# Substitutions in a minibinder against a response regulator receiver protein

The target is a response regulator receiver protein from Bacteroidota.

Target sequence: MTKVLYIGRHPEILETVLRLINGKEDWFALGAESDEEAISLFQKHDFDIVLLGCGLSEECENQLTSTFKNLKPEIAVVLHYGGGSGLLTNELLSALT

Starting binder: SLTVERTYQFLDKRKGTILTVFLRLTGPRLDKKGHLVGRITVRMTDEQGRVLDEFVGGSFLILRPKNPAKDIRAQMKEFATEFAELWLALQ

Modelled complex:
């Protein structure tokens, strides 16, 4: 079971990403639209990957990355910047290697 | 080197039109750990053949495939689905 936390500001993209990941065998995803919600979920669950999505400033990305790495040094933090320009499953699989 | 090509179609429900996604996998092979690796290109067009989005020469990865031919087909279909659906969500 691979557990993913997706963080993004755009509700439609967040819903789509969660559906795509949760549709995979042996994958599980939760999503957060705010930093506060994301940190709360991260502390309640043992995630393998954090996926930073659309709408996050570079400062927000850096602060979240630092926070998650302090909580779990081995956490994989992956950037996913847009719709079809990146391949979601490939980005996630590459993070596990 | 071996090349695997597949094509998928998706409905853009907002416009009522068909998106066509072409995928080309180049050089699929098993590495020392038993993972399938290769390079993938994805191109999506509208009904007029205009390129809407494209991803050229990215990594293709399947962790320890049980049936490589079947697993390649399934993963390529999943990439096509992700490509189309995430592009649509951005519109």
């Amino acid at each position: 079971m691979t557990k993913v936390l997706y963080i993004g500001r755009h509700p439609e993209i967040l819903e789509t990403v969660l559906r795509l990941i949760n549709g995979k065998e042996d994958w599980f995803a939760l999503g957060a639209e705010s930093d506060e919600e994301a940190i709360s979920l991260f502390q309640k669950h043992d995630f393998d990957i954090v996926l930073l999505g659309c709408g996050l400033s570079e400062e927000c990305e850096n602060q979240l990355t630092s926070t998650f790495k302090n909580l779990k040094p081995e956490i994989a933090v992956v950037l996913h910047y847009g719709g079809g320009s990146g391949l979601l499953t490939n980005e996630l699989l590459s993070a596990l290697t | 080197s071996l090349t695997v090509e597949r094509t998928y179609q998706f409905l853009d429900k907002r416009k009522g039109t068909i998106l066509t996604v072409f995928l080309r996998l180049t050089g699929p092979r098993l590495d020392k750990k038993g993972h399938l690796v290769g390079r993938i290109t994805v191109r999506m067009t509208d009904e007029q053949g205009r390129v809407l989005d494209e991803f050229v020469g990215g990594s293709f990865l399947i962790l320890r495939p049980k049936n490589p031919a079947k697993d390649i087909r399934a993963q390529m279909k999943e990439f096509a689905t992700e490509f189309a659906e995430l592009w649509l969500a951005l519109q």

Every structure and binding effect described here is computed rather than measured.

## Phe83→Thr

The first mutant places threonine at binder position 83, in the helix, where phenylalanine rests against the target's loop residue Ser85. The substitution improves predicted affinity and becomes the baseline, the design on which the next mutant is built.

Thr83 only grazes target Leu87, while binder Ala89 gains contact with target Thr16. The smaller side chain may relieve crowding beside binder Phe79, one helical turn away.

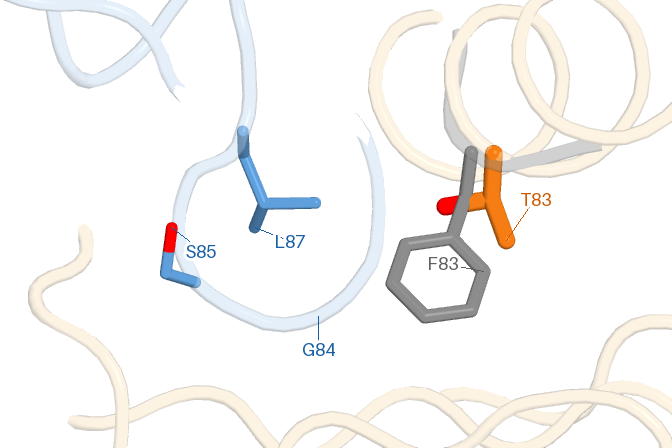
Phe83→Thr near target Gly84, Ser85 and Leu87, with the old side chain gray, the new one orange and target residues blue. Here and below, any dashes link polar atoms that lie close in one sampled model; some don't hold up in repeat predictions, and the text doesn't count them.

## Phe55→Asn and Leu61→Val

Both positions lie on one binder strand, Phe55 against target Gly84 and Leu87, and Leu61 against target Leu93. Compared with the baseline, predicted binding is weaker, and the pair is dropped.

Asn55 hydrogen-bonds to target Ser85, and Val61 adds target Asn90 and Ser94, but binder Ala89 loses target Ile13. That nonpolar loss may outweigh the gains, though neither substitution can be singled out.

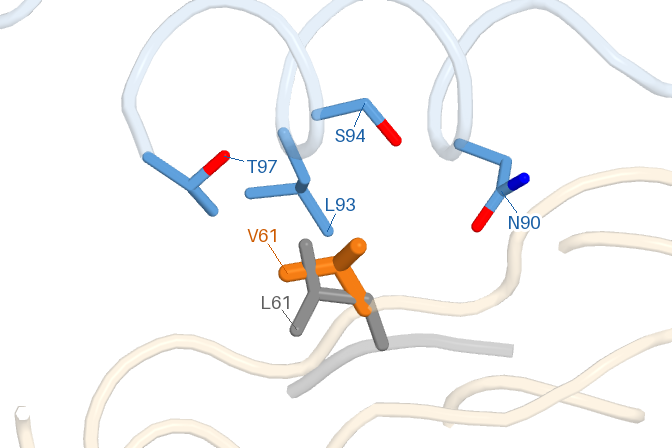
Leu61→Val beside target Asn90, Leu93, Ser94 and Thr97.

## Ser59→Pro and Leu61→Val

On the same strand, Ser59 makes a backbone hydrogen bond to target Asn90, and Leu61 touches target Leu93. Where these substitutions are made, predicted affinity falls, so the baseline stands.

Both new residues keep those contacts, but binder Glu82 loses target Leu88 and binder Ala89 loses target Ile13. The cost may lie in a shift of the binder helix.

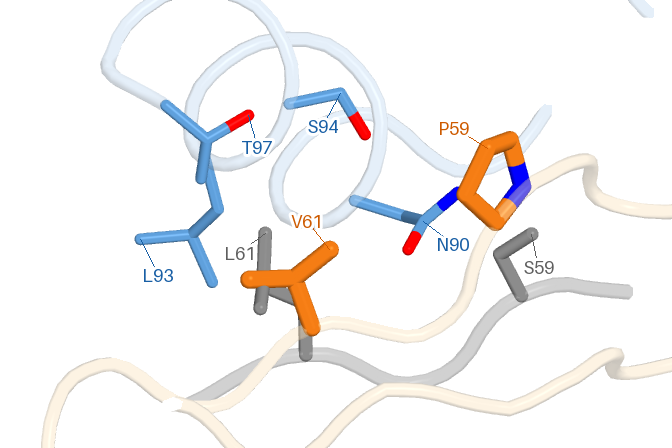
Ser59→Pro and Leu61→Val near target Asn90, Leu93 and Ser94.

## Glu82→Asp and Ala89→Ile

In the binder helix, Glu82 forms a salt bridge with target Lys24 and hydrogen-bonds to the backbone of target Leu88 and Thr89. Binder Ala89 touches target Glu12, Ile13 and Thr16. The substitutions greatly weaken predicted affinity and are discarded.

The mutant cannot be placed reliably on the target. Aspartate may be too short to reach its partners, or isoleucine too bulky for alanine's space.

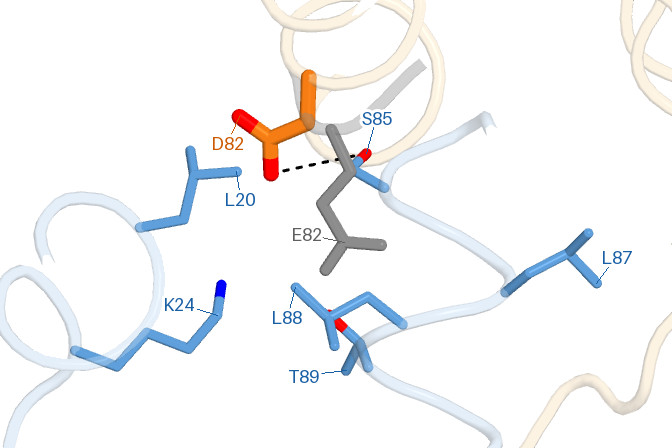
Glu82→Asp among target Leu20, Lys24, Leu88 and Thr89.

## Phe55→Asn and Phe79→Thr

Binder Phe55 covers target Gly84 and Leu87, while Phe79, in the binder helix, meets target Leu87, Thr89 and Asn90. Against the baseline, modelled binding is stronger, and both substitutions are carried forward.

Asn55 retains target Leu87, Thr79 makes only glancing contacts, and binder Leu61 and Gln75 gain hydrogen bonds to target Asn90. Because Asn55 also appears in an unfavorable pair, the benefit may depend on removing bulk at position 79.

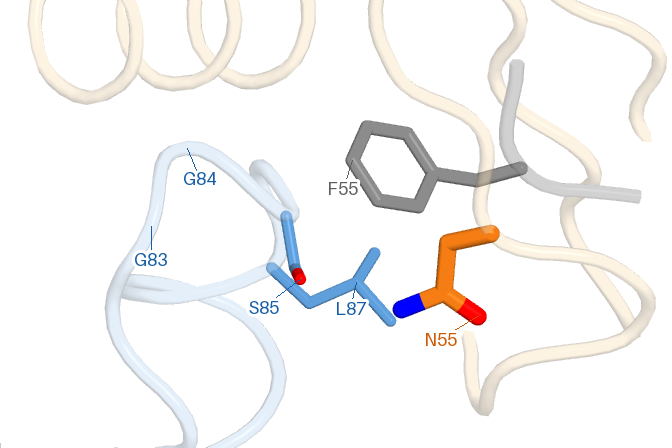
Phe55→Asn beside target Gly83, Gly84, Ser85 and Leu87.

## Phe60→Val and Leu63→Lys

The binder's strand residue Phe60 brushes target Asn90, and its loop residue Leu63 leans on target Leu93. With these substitutions, predicted affinity drops sharply, and neither is kept.

No dependable bound arrangement emerges, so contacts cannot explain the result. Losing the phenylalanine ring might unsettle the binder's own fold.

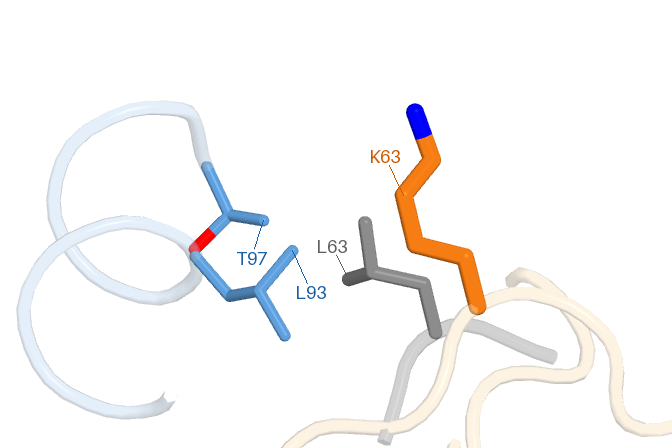
Leu63→Lys near target Leu93 and Thr97.

## Phe60→Trp and Glu85→Ile

Binder Phe60 lies at the edge of target Asn90, and Glu85, in the binder helix, forms a salt bridge with target Arg19. The pair weakens computed affinity and is set aside.

Trp60 now presses against target Asn90, and Ile85 against target Leu20. The added packing probably fails to repay the lost charge pair.

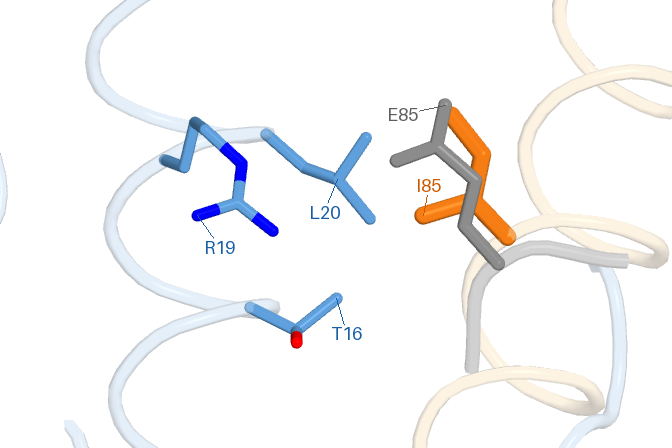
Glu85→Ile beside target Thr16, Arg19 and Leu20.

## Glu82→Arg and Ala89→Gln

Binder Glu82 bonds to target Lys24, Leu88 and Thr89, while binder Ala89 fits against target Ile13 and Thr16. Relative to the baseline, predicted binding is far weaker, and the mutant is dropped.

Its position on the target is uncertain. Arginine would bring positive charge toward target Lys24, and glutamine may crowd a close-fitting patch.

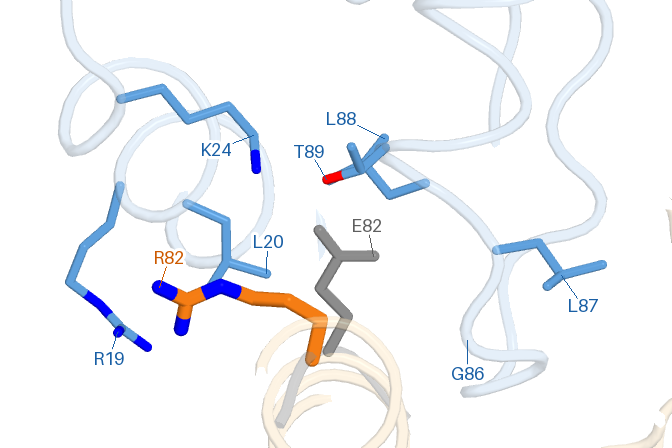
Glu82→Arg, overlaid on the baseline's pose, near target Lys24, Leu88 and Thr89.

## Asn55→Lys and Glu82→Asp

Binder Asn55 touches target Leu87, next to the backbone that binder Glu82 engages. Where both are replaced, expected affinity falls steeply, leaving the baseline unchanged.

The complex cannot be modelled with confidence. Both mutants containing Asp82 fare alike, suggesting that glutamate's length matters, although neither isolates it.

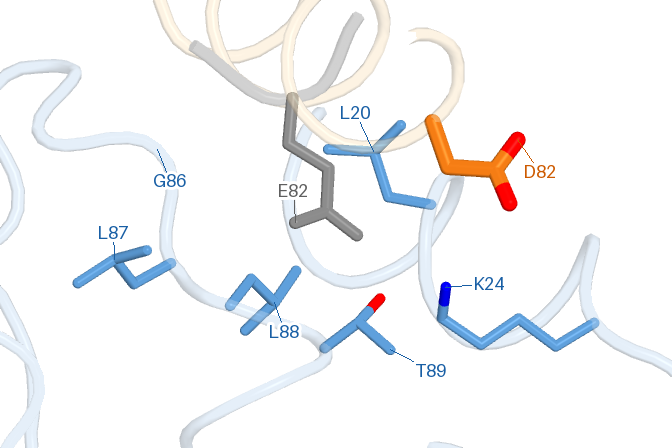
Glu82→Asp, overlaid on the baseline's pose, among target Lys24, Leu87, Leu88 and Thr89.

## Glu82→Asn

This mutant changes only binder Glu82, the partner of target Lys24, Leu88 and Thr89. The substitution weakens predicted affinity and is not retained.

Asn82 touches target Leu20 and Gly86 but makes neither the salt bridge nor the hydrogen bonds. A short, neutral amide apparently cannot replace a carboxylate that reaches the backbone at the start of a target helix.

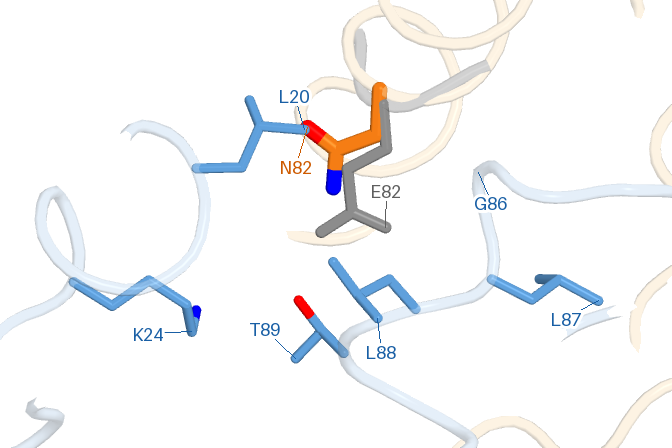
Glu82→Asn among target Leu20, Lys24, Gly86 and Thr89.

## Glu78→Arg

Glu78, in the binder helix, pairs with the charge of target Lys24 and touches target Thr89. Against the baseline, the arginine mutant's modelled binding is weaker, so glutamate stays.

Arg78 still contacts both residues but sets a positive charge beside the lysine, probably turning attraction into repulsion.

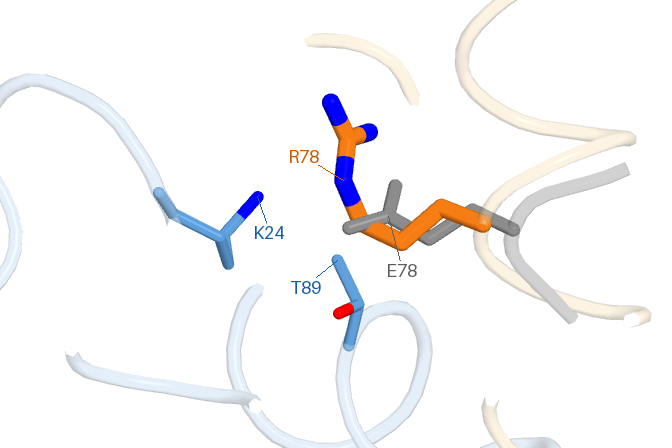
Glu78→Arg beside target Lys24 and Thr89.

## Leu61→Val and Thr83→Phe

Binder Leu61 contacts target Asn90 and Leu93, while binder Thr83 skims the target loop from Gly84 to Gly86. With these substitutions, predicted affinity climbs, and the mutant becomes the baseline.

Val61 adds target Ser94, and Phe83 lies against target Gly84, Ser85 and Leu87. The restored ring may fit better now that binder position 79 is small. Val61 also appears in two unfavorable pairs, so context seems to matter.

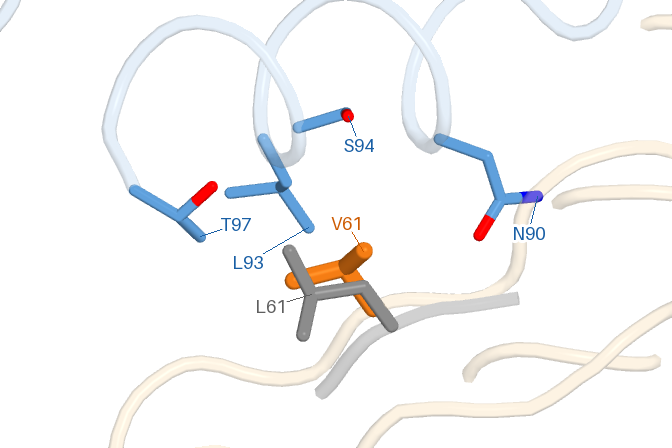
Leu61→Val near target Asn90, Leu93, Ser94 and Thr97.

## Lys33→Thr and Phe83→Arg

Lys33, in a binder loop, scarcely reaches target Thr97, whereas binder Phe83 covers target Gly84, Ser85 and Leu87. The substitutions severely weaken predicted affinity and are discarded.

No trustworthy complex is obtained. Position 83 is the likelier cause, since arginine would push a charge against an uncharged loop.

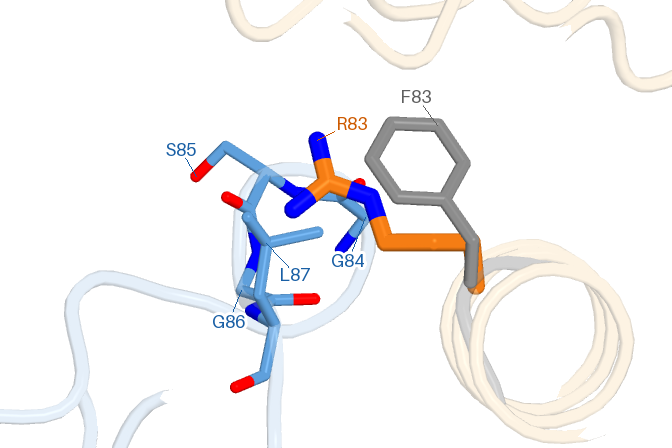
Phe83→Arg, overlaid on the baseline's pose, beside target Gly84 through Leu87.

## Glu78→Trp and Phe83→Met

Binder Glu78 forms its salt bridge with target Lys24, and binder Phe83 sits on the target loop. Compared with the baseline, computed binding is much weaker, and neither substitution is kept.

Trp78 contacts target Leu20, Lys24 and Thr89, but Met83 finds no lasting partner. Binder Glu82 also loses its bridge to target Lys24, so lost charge pairing and lost loop packing may both contribute.

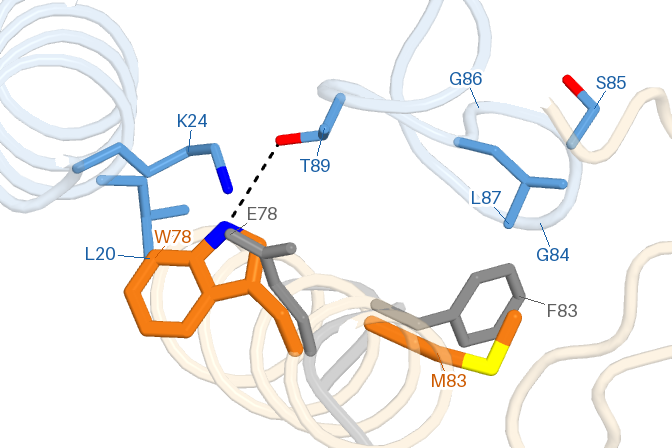
Glu78→Trp and Phe83→Met near target Leu20, Lys24, Leu87 and Thr89.

## Val61→Ser and Phe83→Asn

Binder Val61 meets target Asn90, Leu93 and Ser94, and binder Phe83 meets target Gly84, Ser85 and Leu87. Where both become polar, predicted affinity drops sharply, and the baseline stands.

Ser61 keeps only target Leu93, Asn83 touches only target Gly86, and binder Asp53 loses its hold on the target loop. Small polar side chains probably leave these surfaces poorly filled.

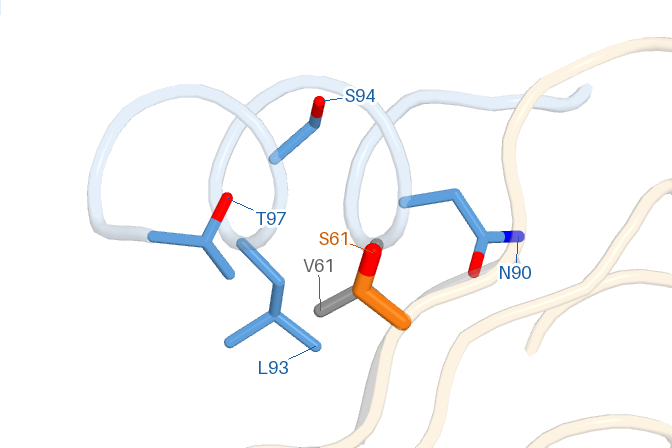
Val61→Ser beside target Asn90, Leu93 and Ser94.

## Ser59→Pro and Leu63→Glu

Binder Ser59 now only grazes target Leu87, Asn90 and Ser94, while binder Leu63 rests on target Leu93 and Leu96. The pair improves predicted affinity and is carried forward.

Pro59 nestles against target Glu91 and Ser94, Glu63 touches target Leu93 and Thr97, and binder Glu54 gains a backbone hydrogen bond to target Ser85. Proline may help by supplying packing absent from the earlier Pro59 mutant, but its effect is not isolated.

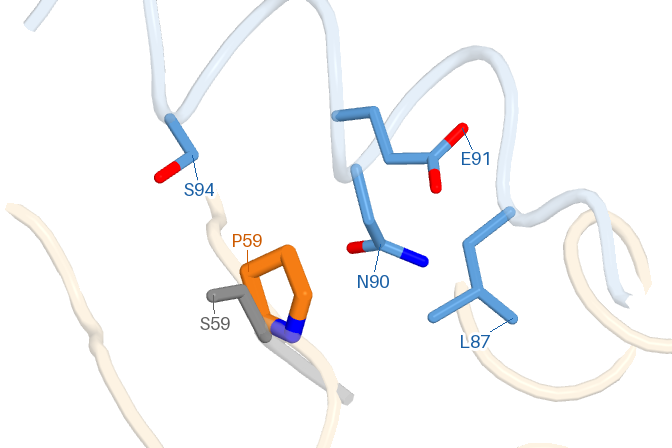
Ser59→Pro among target Leu87, Asn90, Glu91 and Ser94.

## Pro59→Gln and Phe60→Asn

Binder Pro59 contacts target Glu91 and Ser94, and binder Phe60 lightly touches target Asn90. Against the baseline, predicted binding is far weaker, and the pair is dropped.

Both new residues make only faint contact. Losing proline's packing may matter, as may losing structural support from the phenylalanine.

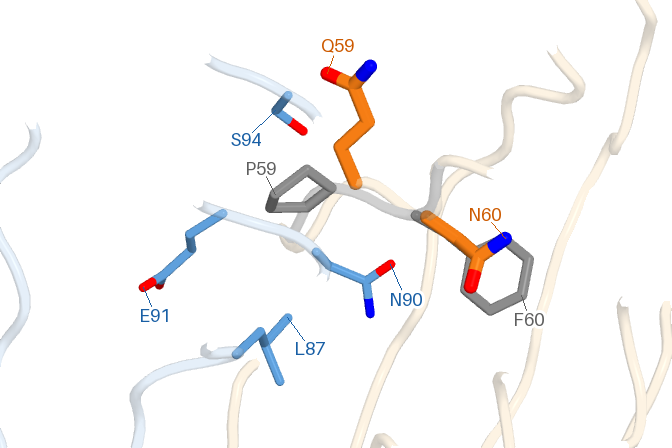
Pro59→Gln and Phe60→Asn near target Asn90, Glu91 and Ser94.

## The substitutions taken together

The best design carries Phe55→Asn, Ser59→Pro, Leu61→Val, Leu63→Glu and Phe79→Thr. Its interface is modelled with confidence, and its predicted binding is far stronger than the starting binder's.

Final binder: SLTVERTYQFLDKRKGTILTVFLRLTGPRLDKKGHLVGRITVRMTDEQGRVLDENVGGPFVIERPKNPAKDIRAQMKETATEFAELWLALQ

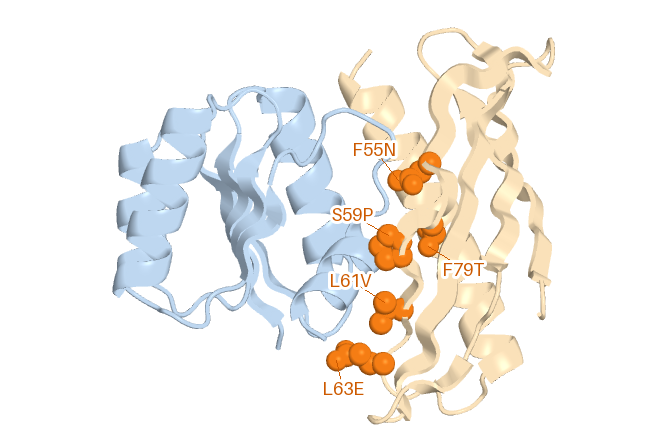
The final complex, with the target pale blue, the binder pale orange and side chains that differ from the start as orange spheres.

The predictions favor a binder helix with glutamates at 78 and 85, facing target Lys24 and Arg19, and at 82, reaching target Leu88 and Thr89. Nonpolar binder residues Leu86, Ala89 and Leu90 cover target Ile13, Thr16 and Leu20. Near the target's glycine-rich loop, the favored binder combination is aromatic Phe83 with the smaller, polar Thr79 and Asn55. Along the target helix from Asn90 to Ser94, it is compact Pro59 and Val61, accompanied by Glu63, with Phe60 retained.

The predictions disfavor shortening binder Glu82, placing positive charge near target Lys24, or trading salt bridges for nonpolar bulk. Binder positions 55, 59, 61 and 83 are best judged in combination, because the same residue can appear in both favored and disfavored designs.